# Nanobody replacements at a RecA/RadA recombinase interface

The target is a RecA/RadA recombinase from Enterobacterales.

Target sequence: MAKNFVQDGNTIAITATTDITSGSPVIVGDLVAVAITDIASGRTGDGFVSGVFQLPKLAADVIPAGKKVFIKDDVVQLVATDAVAAGYAWEAAAKDVTVIAVKLNG

Starting nanobody, numbered sequentially: EVQLVESGGGLVQPGGSLTLSCAASGFISSFLLVAWYRQAPGKKRELVAGIYSRGTLYYMDSVKGRFTISRDNAKNSVYLQMNSLRAEDTAVYYCAAIYSGSGRSEYWGQGTLVTVSS

Co-folded model of the target and the binder:
Amino acid sequence: MAKNFVQDGNTIAITATTDITSGSPVIVGDLVAVAITDIASGRTGDGFVSGVFQLPKLAADVIPAGKKVFIKDDVVQLVATDAVAAGYAWEAAAKDVTVIAVKLNG
Amino acid sequence: EVQLVESGGGLVQPGGSLTLSCAASGFISSFLLVAWYRQAPGKKRELVAGIYSRGTLYYMDSVKGRFTISRDNAKNSVYLQMNSLRAEDTAVYYCAAIYSGSGRSEYWGQGTLVTVSS
């Protein structure tokens, strides 16, 4: 094991500024995390930064499987403007579908 | 467990207006999307309008400019103002609350009937 190893890098600490519900997307700098538990405002919990998660998506977007996707305002979208890269669509999602599986951060 | 109750449906003439209400009970403000769906007999259910947790709005093309969705978080309620109603708007309207979390991600009301007929 390399002496500089810290951890596997699958989770990150989240300090909540508002109440966060388990399974909600949370932006940590340039990373998208998914909260593991409910996290009350002012408390610290953990979030996944890898794995595949079902997240809300803009209903108007048509997203093919494997497409790079972004999060803005806690919602997955195709447009990168003012959004954070979330990873890749793990499935296709048609217009008017409100959720999509996303592989976080690549 | 979240329970959703729709109200405000009824019979209205073409060009008329209705306001649908969806009241949540036992609900905490963790939903990422609250939406209205409709289903006419023999047709697939379709997403009519939605309001995302941070206020982004969605409307299906045929209702843009005629329908307005709004939310009152203090009352755990979502509203659909329907103006300039047309015969093709006739359907059962359902309120749905959608979020990502462990387990089930959708809650649905029982529906309220809207009939647009002269």
């Amino acid at each position: 094991m390399a002496k500089n190893f810290v951890q596997d890098g699958n989770t990150i600490a989240i300090t909540a500024t508002t109440d966060i519900t388990s399974g909600s997307p949370v932006i940590v700098g340039d990373l998208v995390a998914v909260a593991i538990t409910d996290i009350a405002s002012g408390r610290t919990g953990d979030g996944f930064v890898s794995g595949v998660f079902q997240l809300p998506k803009l209903a108007a977007d048509v997203i093919p499987a494997g497409k790079k996707v972004f999060i803005k305002d806690d919602v997955v979208q195709l447009v990168a403007t003012d959004a954070v890269a979330a990873g890749y669509a793990w499935e296709a999602a048609a217009k008017d579908v409100t959720v999509i599986a996303v592989k976080l951060n690549g | 467990e979240v329970q959703l109750v729709e109200s405000g449906g009824g019979l209205v003439q073409p060009g008329g207006s209705l306001t649908l209400s969806c009241a949540a009970s036992g609900f905490i403000s963790s939903f990422l999307l609250v939406a209205w769906y409709r289903q006419a007999p023999g047709k697939k259910r379709e997403l009519v309008a939605g309001i995302y947790s941070r206020g982004t709005l969605y409307y299906m093309d045929s209702v843009k400019g005629r329908f307005t969705i709004s939310r009152d978080n203090a009352k755990n309620s979502v509203y659909l103002q329907m103006n300039s109603l047309r015969a093709e708007d006739t359907a059962v309207y359902y309120c749905a609350a959608i979020y990502s979390g462990s387990g089930r991600s959708e809650y649905w009301g029982q529906g309220t009937l809207v009939t647009v007929s002269s």

All structures and binding effects here are computed estimates, with no experimental test behind them.

## CDR2 and its neighboring loops

Round 1 combines p.Tyr58Gln, p.Ser100Asn and p.Ser105Leu in the binder, and is predicted to bind worse than the start. Originally, CDR2's Tyr58 rests against target Ala59 and hydrogen-bonds to target Asp96. In CDR3, Ser100 bonds to the target's Gly23 backbone and Ser105 grazes target Gln54. Losing the ring or those bonds may matter, but the variant cannot be placed reliably.

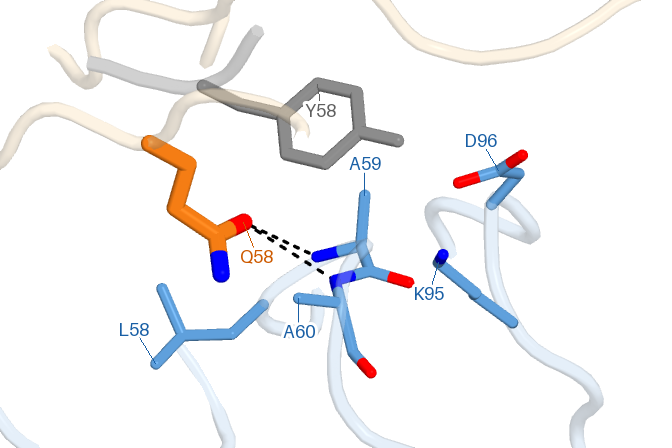
Binder p.Tyr58Gln near target Ala59 and Asp96, with the old side chain gray, the new one orange and target residues blue. Dashes in these pictures mark polar contacts in a single prediction; the text goes by what most predictions agree on, which may be fewer bonds.

Round 2, with p.Tyr58Trp, p.Ser100Gly and p.Gly101Ser, also lowers predicted binding. Tryptophan keeps a ring but lacks tyrosine's hydroxyl, while glycine removes the side chain that bonds to target Gly23. Binder Gly101 only brushes target Ser22 and Gly23 beforehand. The new pose is uncertain, as is each replacement's share.

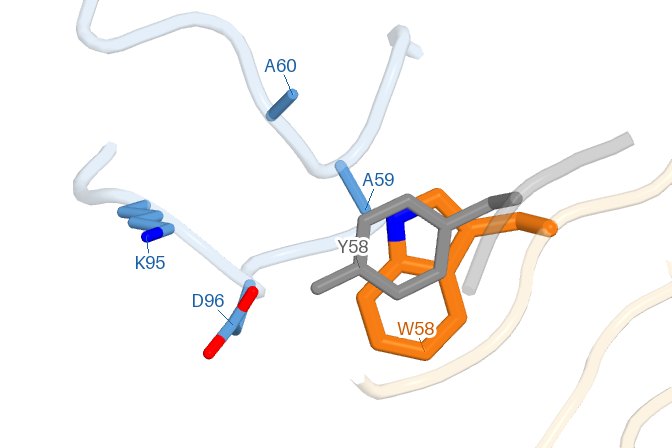
Binder p.Tyr58Trp beside target Ala59, Ala60, Lys95 and Asp96.

In round 3, p.Tyr52Ser, p.Arg54Lys and p.Gly101Asn make predicted binding far worse. Binder Tyr52 lies against target Lys57 and Val75 and hydrogen-bonds to the backbone of target Lys57 and Ala59. Binder Arg54 forms a salt bridge with target Asp73. No dependable pose emerges, but serine is probably too short to stand in for tyrosine, whereas lysine at least preserves arginine's charge.

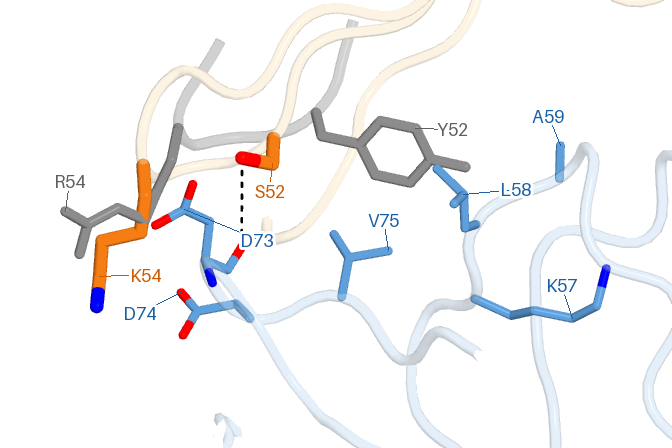
Binder p.Tyr52Ser and p.Arg54Lys with target Lys57, Ala59, Asp73 and Val75.

Round 4 pairs p.Ser30Tyr with p.Tyr52Trp and is predicted to bind far worse. CDR1's Ser30 only skims target Thr21, so suspicion falls on position 52, where a bulkier ring without a hydroxyl may fail to reproduce the backbone bonds. The modeled arrangement is too uncertain to confirm this.

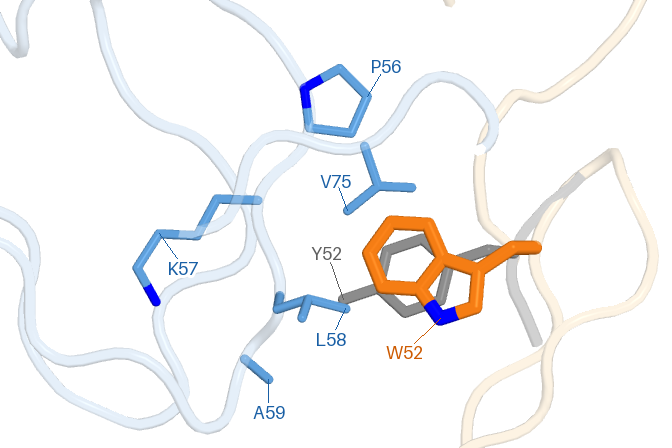
Binder p.Tyr52Trp among target Pro56 to Ala59 and Val75.

Round 5 brings p.Leu33Asn and p.Arg54Asn, and the prediction is worse binding. In the current lead, still the start, Leu33 contacts target Thr98 and Arg54 lies along target Asp73 and Asp74. Asparagine offers neither leucine's nonpolar surface nor arginine's charge, a plausible explanation in the absence of a trustworthy pose.

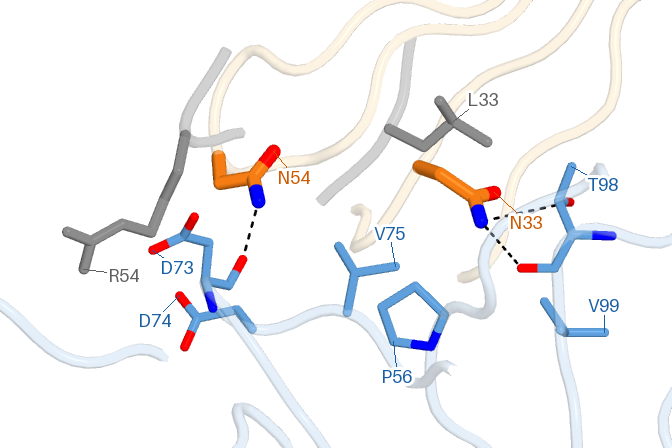
Binder p.Arg54Asn and p.Leu33Asn with target Asp73, Asp74 and Thr98.

Round 6 tries p.Gly101Gln alone, leaving predicted binding about the same. Glutamine settles against target Ser22, which glycine hardly reaches. The added contact brings no evident benefit, and the replacement is not kept.

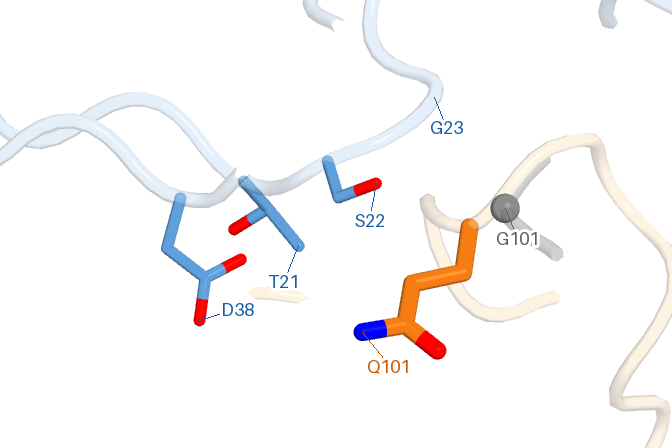
Binder p.Gly101Gln near target Thr21, Ser22 and Gly23.

With p.Ser30Met, p.Tyr52Trp and p.Tyr58Ile, round 7 is predicted to bind far worse. Both CDR2 tyrosines go, presumably taking their bonds to target Lys57, Ala59 and Asp96 with them. As in round 4, a variant carrying Trp52 finds no convincing placement.

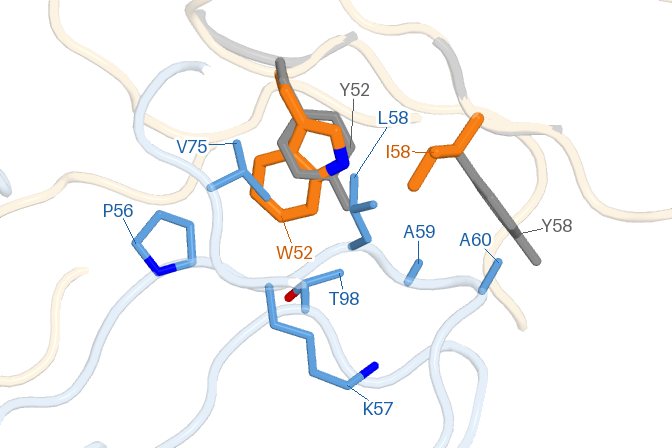
Binder p.Tyr52Trp and p.Tyr58Ile, overlaid on the earlier pose, near target Lys57, Ala59 and Val75.

Round 8 introduces p.Ser30Arg, p.Leu33Ile and p.Tyr52Lys, again with far worse predicted binding. The new contacts are unresolved. Isoleucine stays hydrophobic, but flexible, charged lysine seems a poor substitute for a flat ring between target Lys57 and Val75.

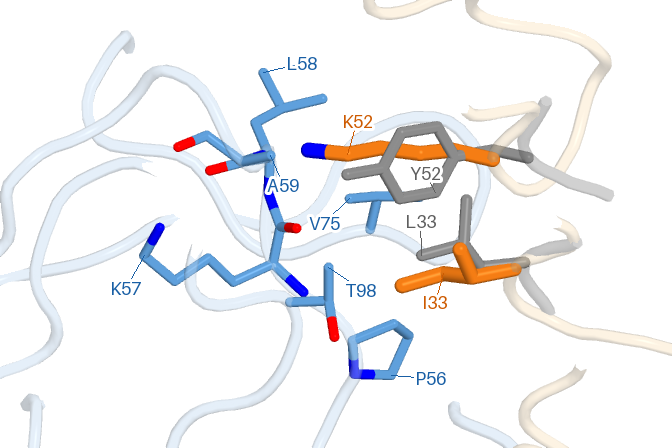
Binder p.Tyr52Lys and p.Leu33Ile, overlaid on the earlier pose, near target Lys57, Val75 and Thr98.

## CDR3 and the surface around target Thr98

Round 9 makes one replacement, p.Ile98Leu, and is predicted to bind far better, becoming the current lead. Local contacts do not explain this: isoleucine grazes target Thr98 and Val99, while leucine holds no consistent contact. However, the binder repositions, bringing its Leu32 against target Asp74 and its Arg54 against target Lys72, with a hydrogen bond to that residue's backbone. Moving the side-chain branch away from the backbone may let CDR3 settle differently.

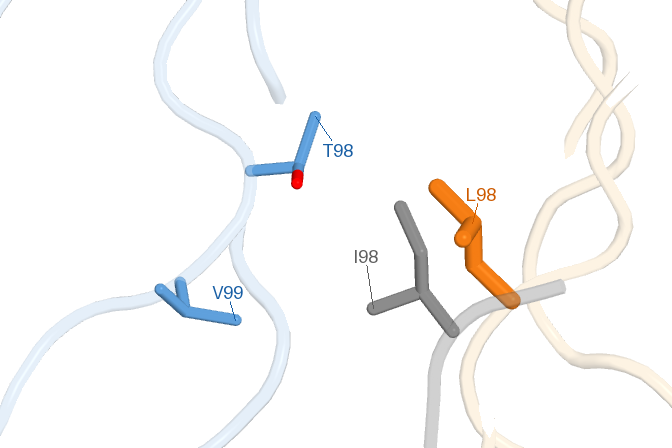
Binder p.Ile98Leu opposite target Thr98 and Val99.

Round 10 adds p.Leu33Val, p.Tyr99Asp and p.Ser102Val to that lead, and predicted binding is far worse. Binder Tyr99 covers target Pro56, Thr98 and Val99 and hydrogen-bonds to Thr98, whereas aspartate maintains none of this. Binder Val33 touches target Pro56 and Thr98, and Val102 loses serine's faint contacts. The pose also moves, breaking the bond to target Lys72. Losing the aromatic cover is the likeliest cause, though it is not isolated.

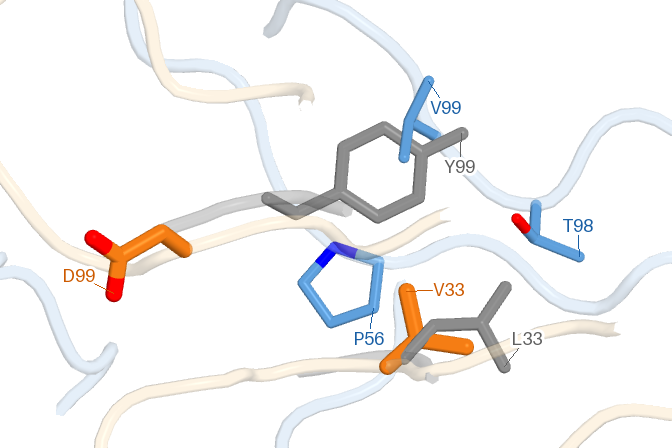
Binder p.Tyr99Asp and p.Leu33Val near target Pro56, Thr98 and Val99, with the old binder overlaid on the new pose.

## Around target Ala59 and Asp74

Round 11 combines p.Ser53Arg, p.Tyr58His and p.Arg104Ile, and is predicted to bind better. Binder Arg53 forms a salt bridge with target Asp74, where serine has no lasting contact. His58 stays against target Ala59 and Ala60 but gives up target Lys95 and Asp96, suggesting that tyrosine's hydrogen bond is dispensable here. Ile104 sits against target Gln54, which arginine only brushes.

The binder shifts too. Its Leu98 meets target Thr98 and Val99 and its Ser100 backbone bonds to target Thr21, while Leu32 leaves target Asp74 and Arg54 leaves target Lys72. All three replacements carry forward and share the credit.

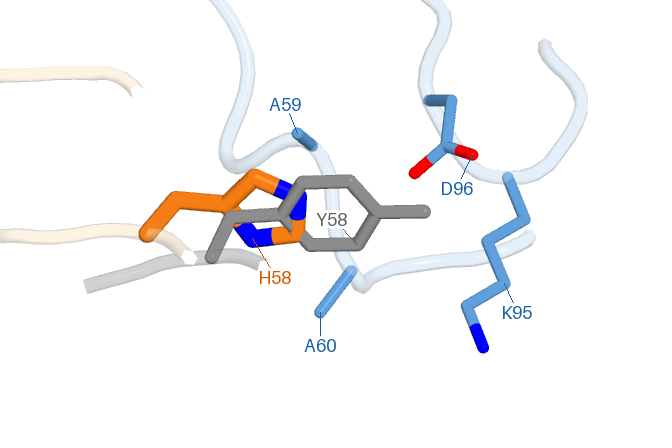
Binder p.Tyr58His with target Ala59, Ala60, Lys95 and Asp96.

In round 12, p.Tyr52His and p.Arg53Lys give far worse predicted binding than the current lead. Histidine retains contact with target Val75 but loses the backbone bonds to target Lys57 and Ala59. Lysine fails to keep the bridge to target Asp74. Apparently a ring and a positive charge are insufficient without suitable reach and geometry.

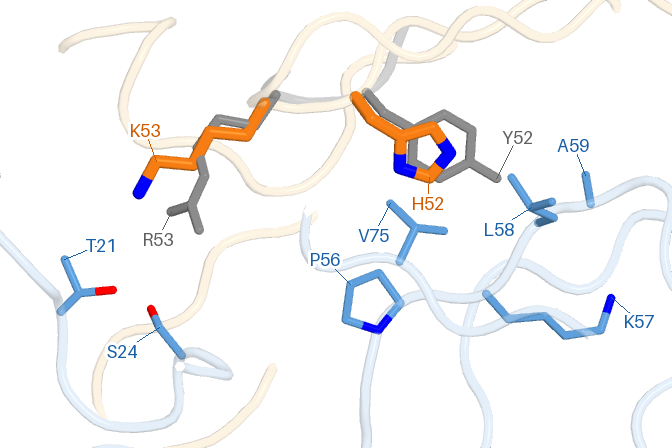
Binder p.Tyr52His and p.Arg53Lys with target Lys57, Ala59 and Val75.

Round 13 isolates p.Tyr52Ala, which is predicted to bind far worse. Alanine touches target Asp73 in place of tyrosine's whole network. The binder moves, losing the contacts of its Leu33 with target Thr98, Leu47 with target Asp96 and Arg53 with target Asp74. This is the most direct evidence that Tyr52 anchors the pose.

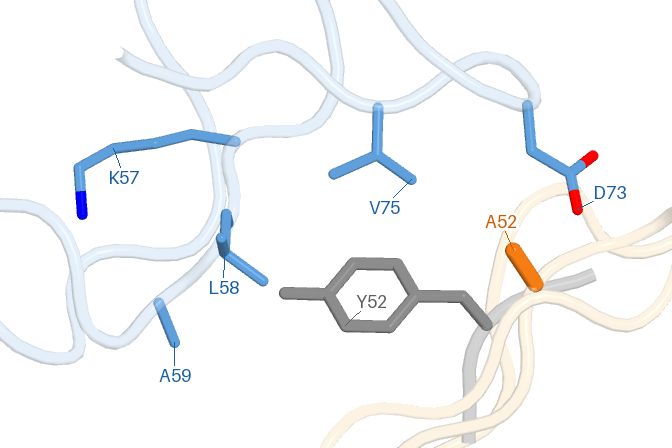
Binder p.Tyr52Ala near target Lys57, Ala59, Asp73 and Val75.

For round 14, p.Arg53His with p.His58Ile, the prediction is far worse binding. Shorter and mostly neutral, His53 scarcely reaches target Asp74. Ile58 only skims target Leu58 and Ala59, where the ring lay against Ala59 and Ala60. Binder Asp61 also loses its salt bridge to target Lys95. Either replacement could be responsible.

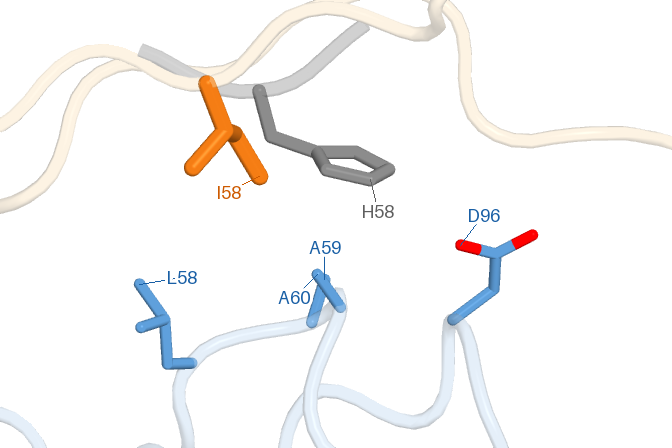
Binder p.His58Ile beside target Leu58, Ala59, Ala60 and Asp96.

Round 15 tests p.Leu32Glu and p.Gly101Ala, and is expected to bind far worse. Glutamate keeps leucine's contact with target Pro56 but places a negative charge near target Asp74, probably causing repulsion. Ala101 touches target Thr21 instead of making glycine's backbone bond to target Ser22, and binder Ser100 loses bonds to the same stretch. Both sites may contribute.

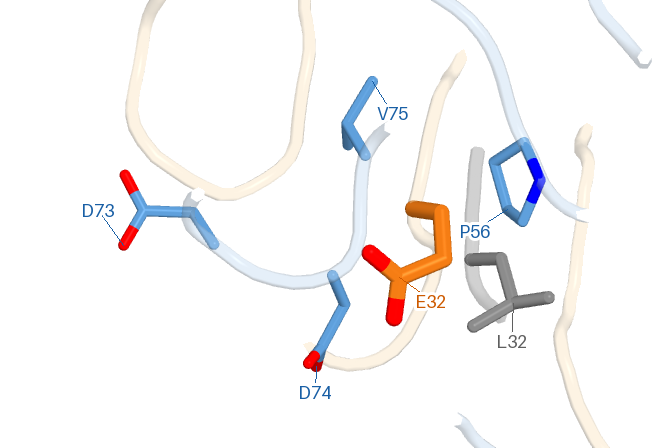
Binder p.Leu32Glu near target Pro56, Asp73 and Asp74.

## The edge at target Thr21 to Ser24

Round 16 pairs p.Ser30Arg with p.Ser100Asn and is predicted to bind better, so both are kept. Arg30 lightly touches target Thr21, where serine has no stable contact. Asn100 merely brushes target Ser22 to Ser24, giving up serine's hydrogen bonds, and binder Gly101 and Ser102 lose their backbone bonds to target Ser22. These contacts do not account for the gain. Each replacement also appears in a losing combination, in rounds 8 and 1 respectively, so a group's result need not apply to every member.

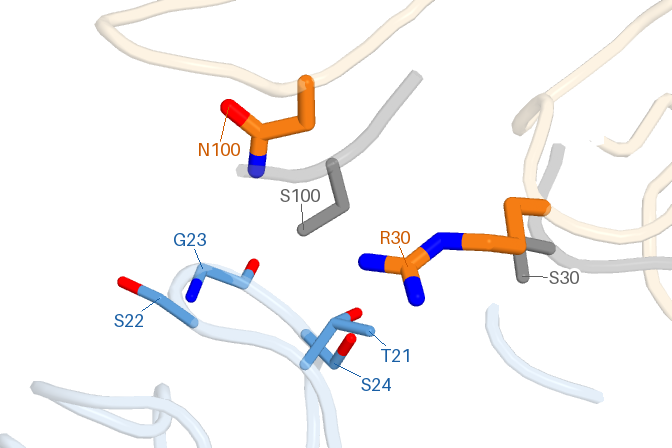
Binder p.Ser100Asn and p.Ser30Arg with target Thr21 to Ser24.

## The interface as a whole

The round 16 design ranks best and is predicted to bind far better than the start, with a confidently modeled interface. It carries p.Ser30Arg, p.Ser53Arg, p.Tyr58His, p.Ile98Leu, p.Ser100Asn and p.Arg104Ile.

Its sequence: EVQLVESGGGLVQPGGSLTLSCAASGFISRFLLVAWYRQAPGKKRELVAGIYRRGTLHYMDSVKGRFTISRDNAKNSVYLQMNSLRAEDTAVYYCAALYNGSGISEYWGQGTLVTVSS

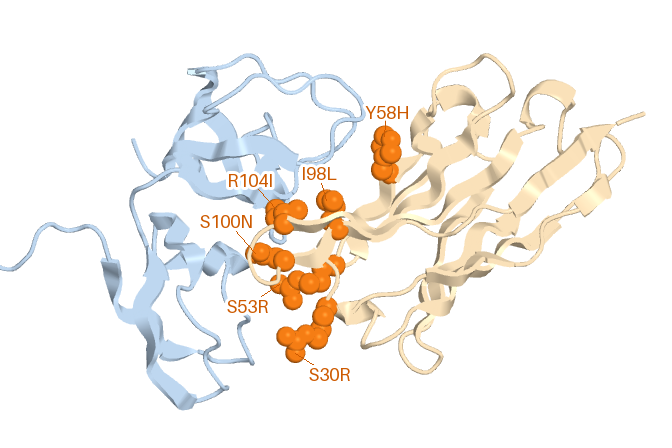
The final complex, with the target pale blue, the binder pale orange and side chains that differ from the start as orange spheres.

The predictions favor a binder built around Tyr52, whose ring and hydroxyl suit target Val75 and the backbone of target Lys57 and Ala59. They favor arginines at binder 53 and 54 facing target Asp73 and Asp74, and histidine at 58 against target Ala59 and Ala60. Leucine at binder 98 is the only individually isolated gain. Binder Leu32, Leu33, Leu47 and Ile104 supply nonpolar contact, and Tyr99 appears worth keeping. Arg30 and Asn100 are favored as a pair, for unclear reasons.

The modeled results argue most strongly against replacing Tyr52. With less certainty, since these changes come in groups, they also disfavor acidic residues at binder 32 or 99, lysine or histidine at 53, and glutamine, tryptophan or isoleucine at 58.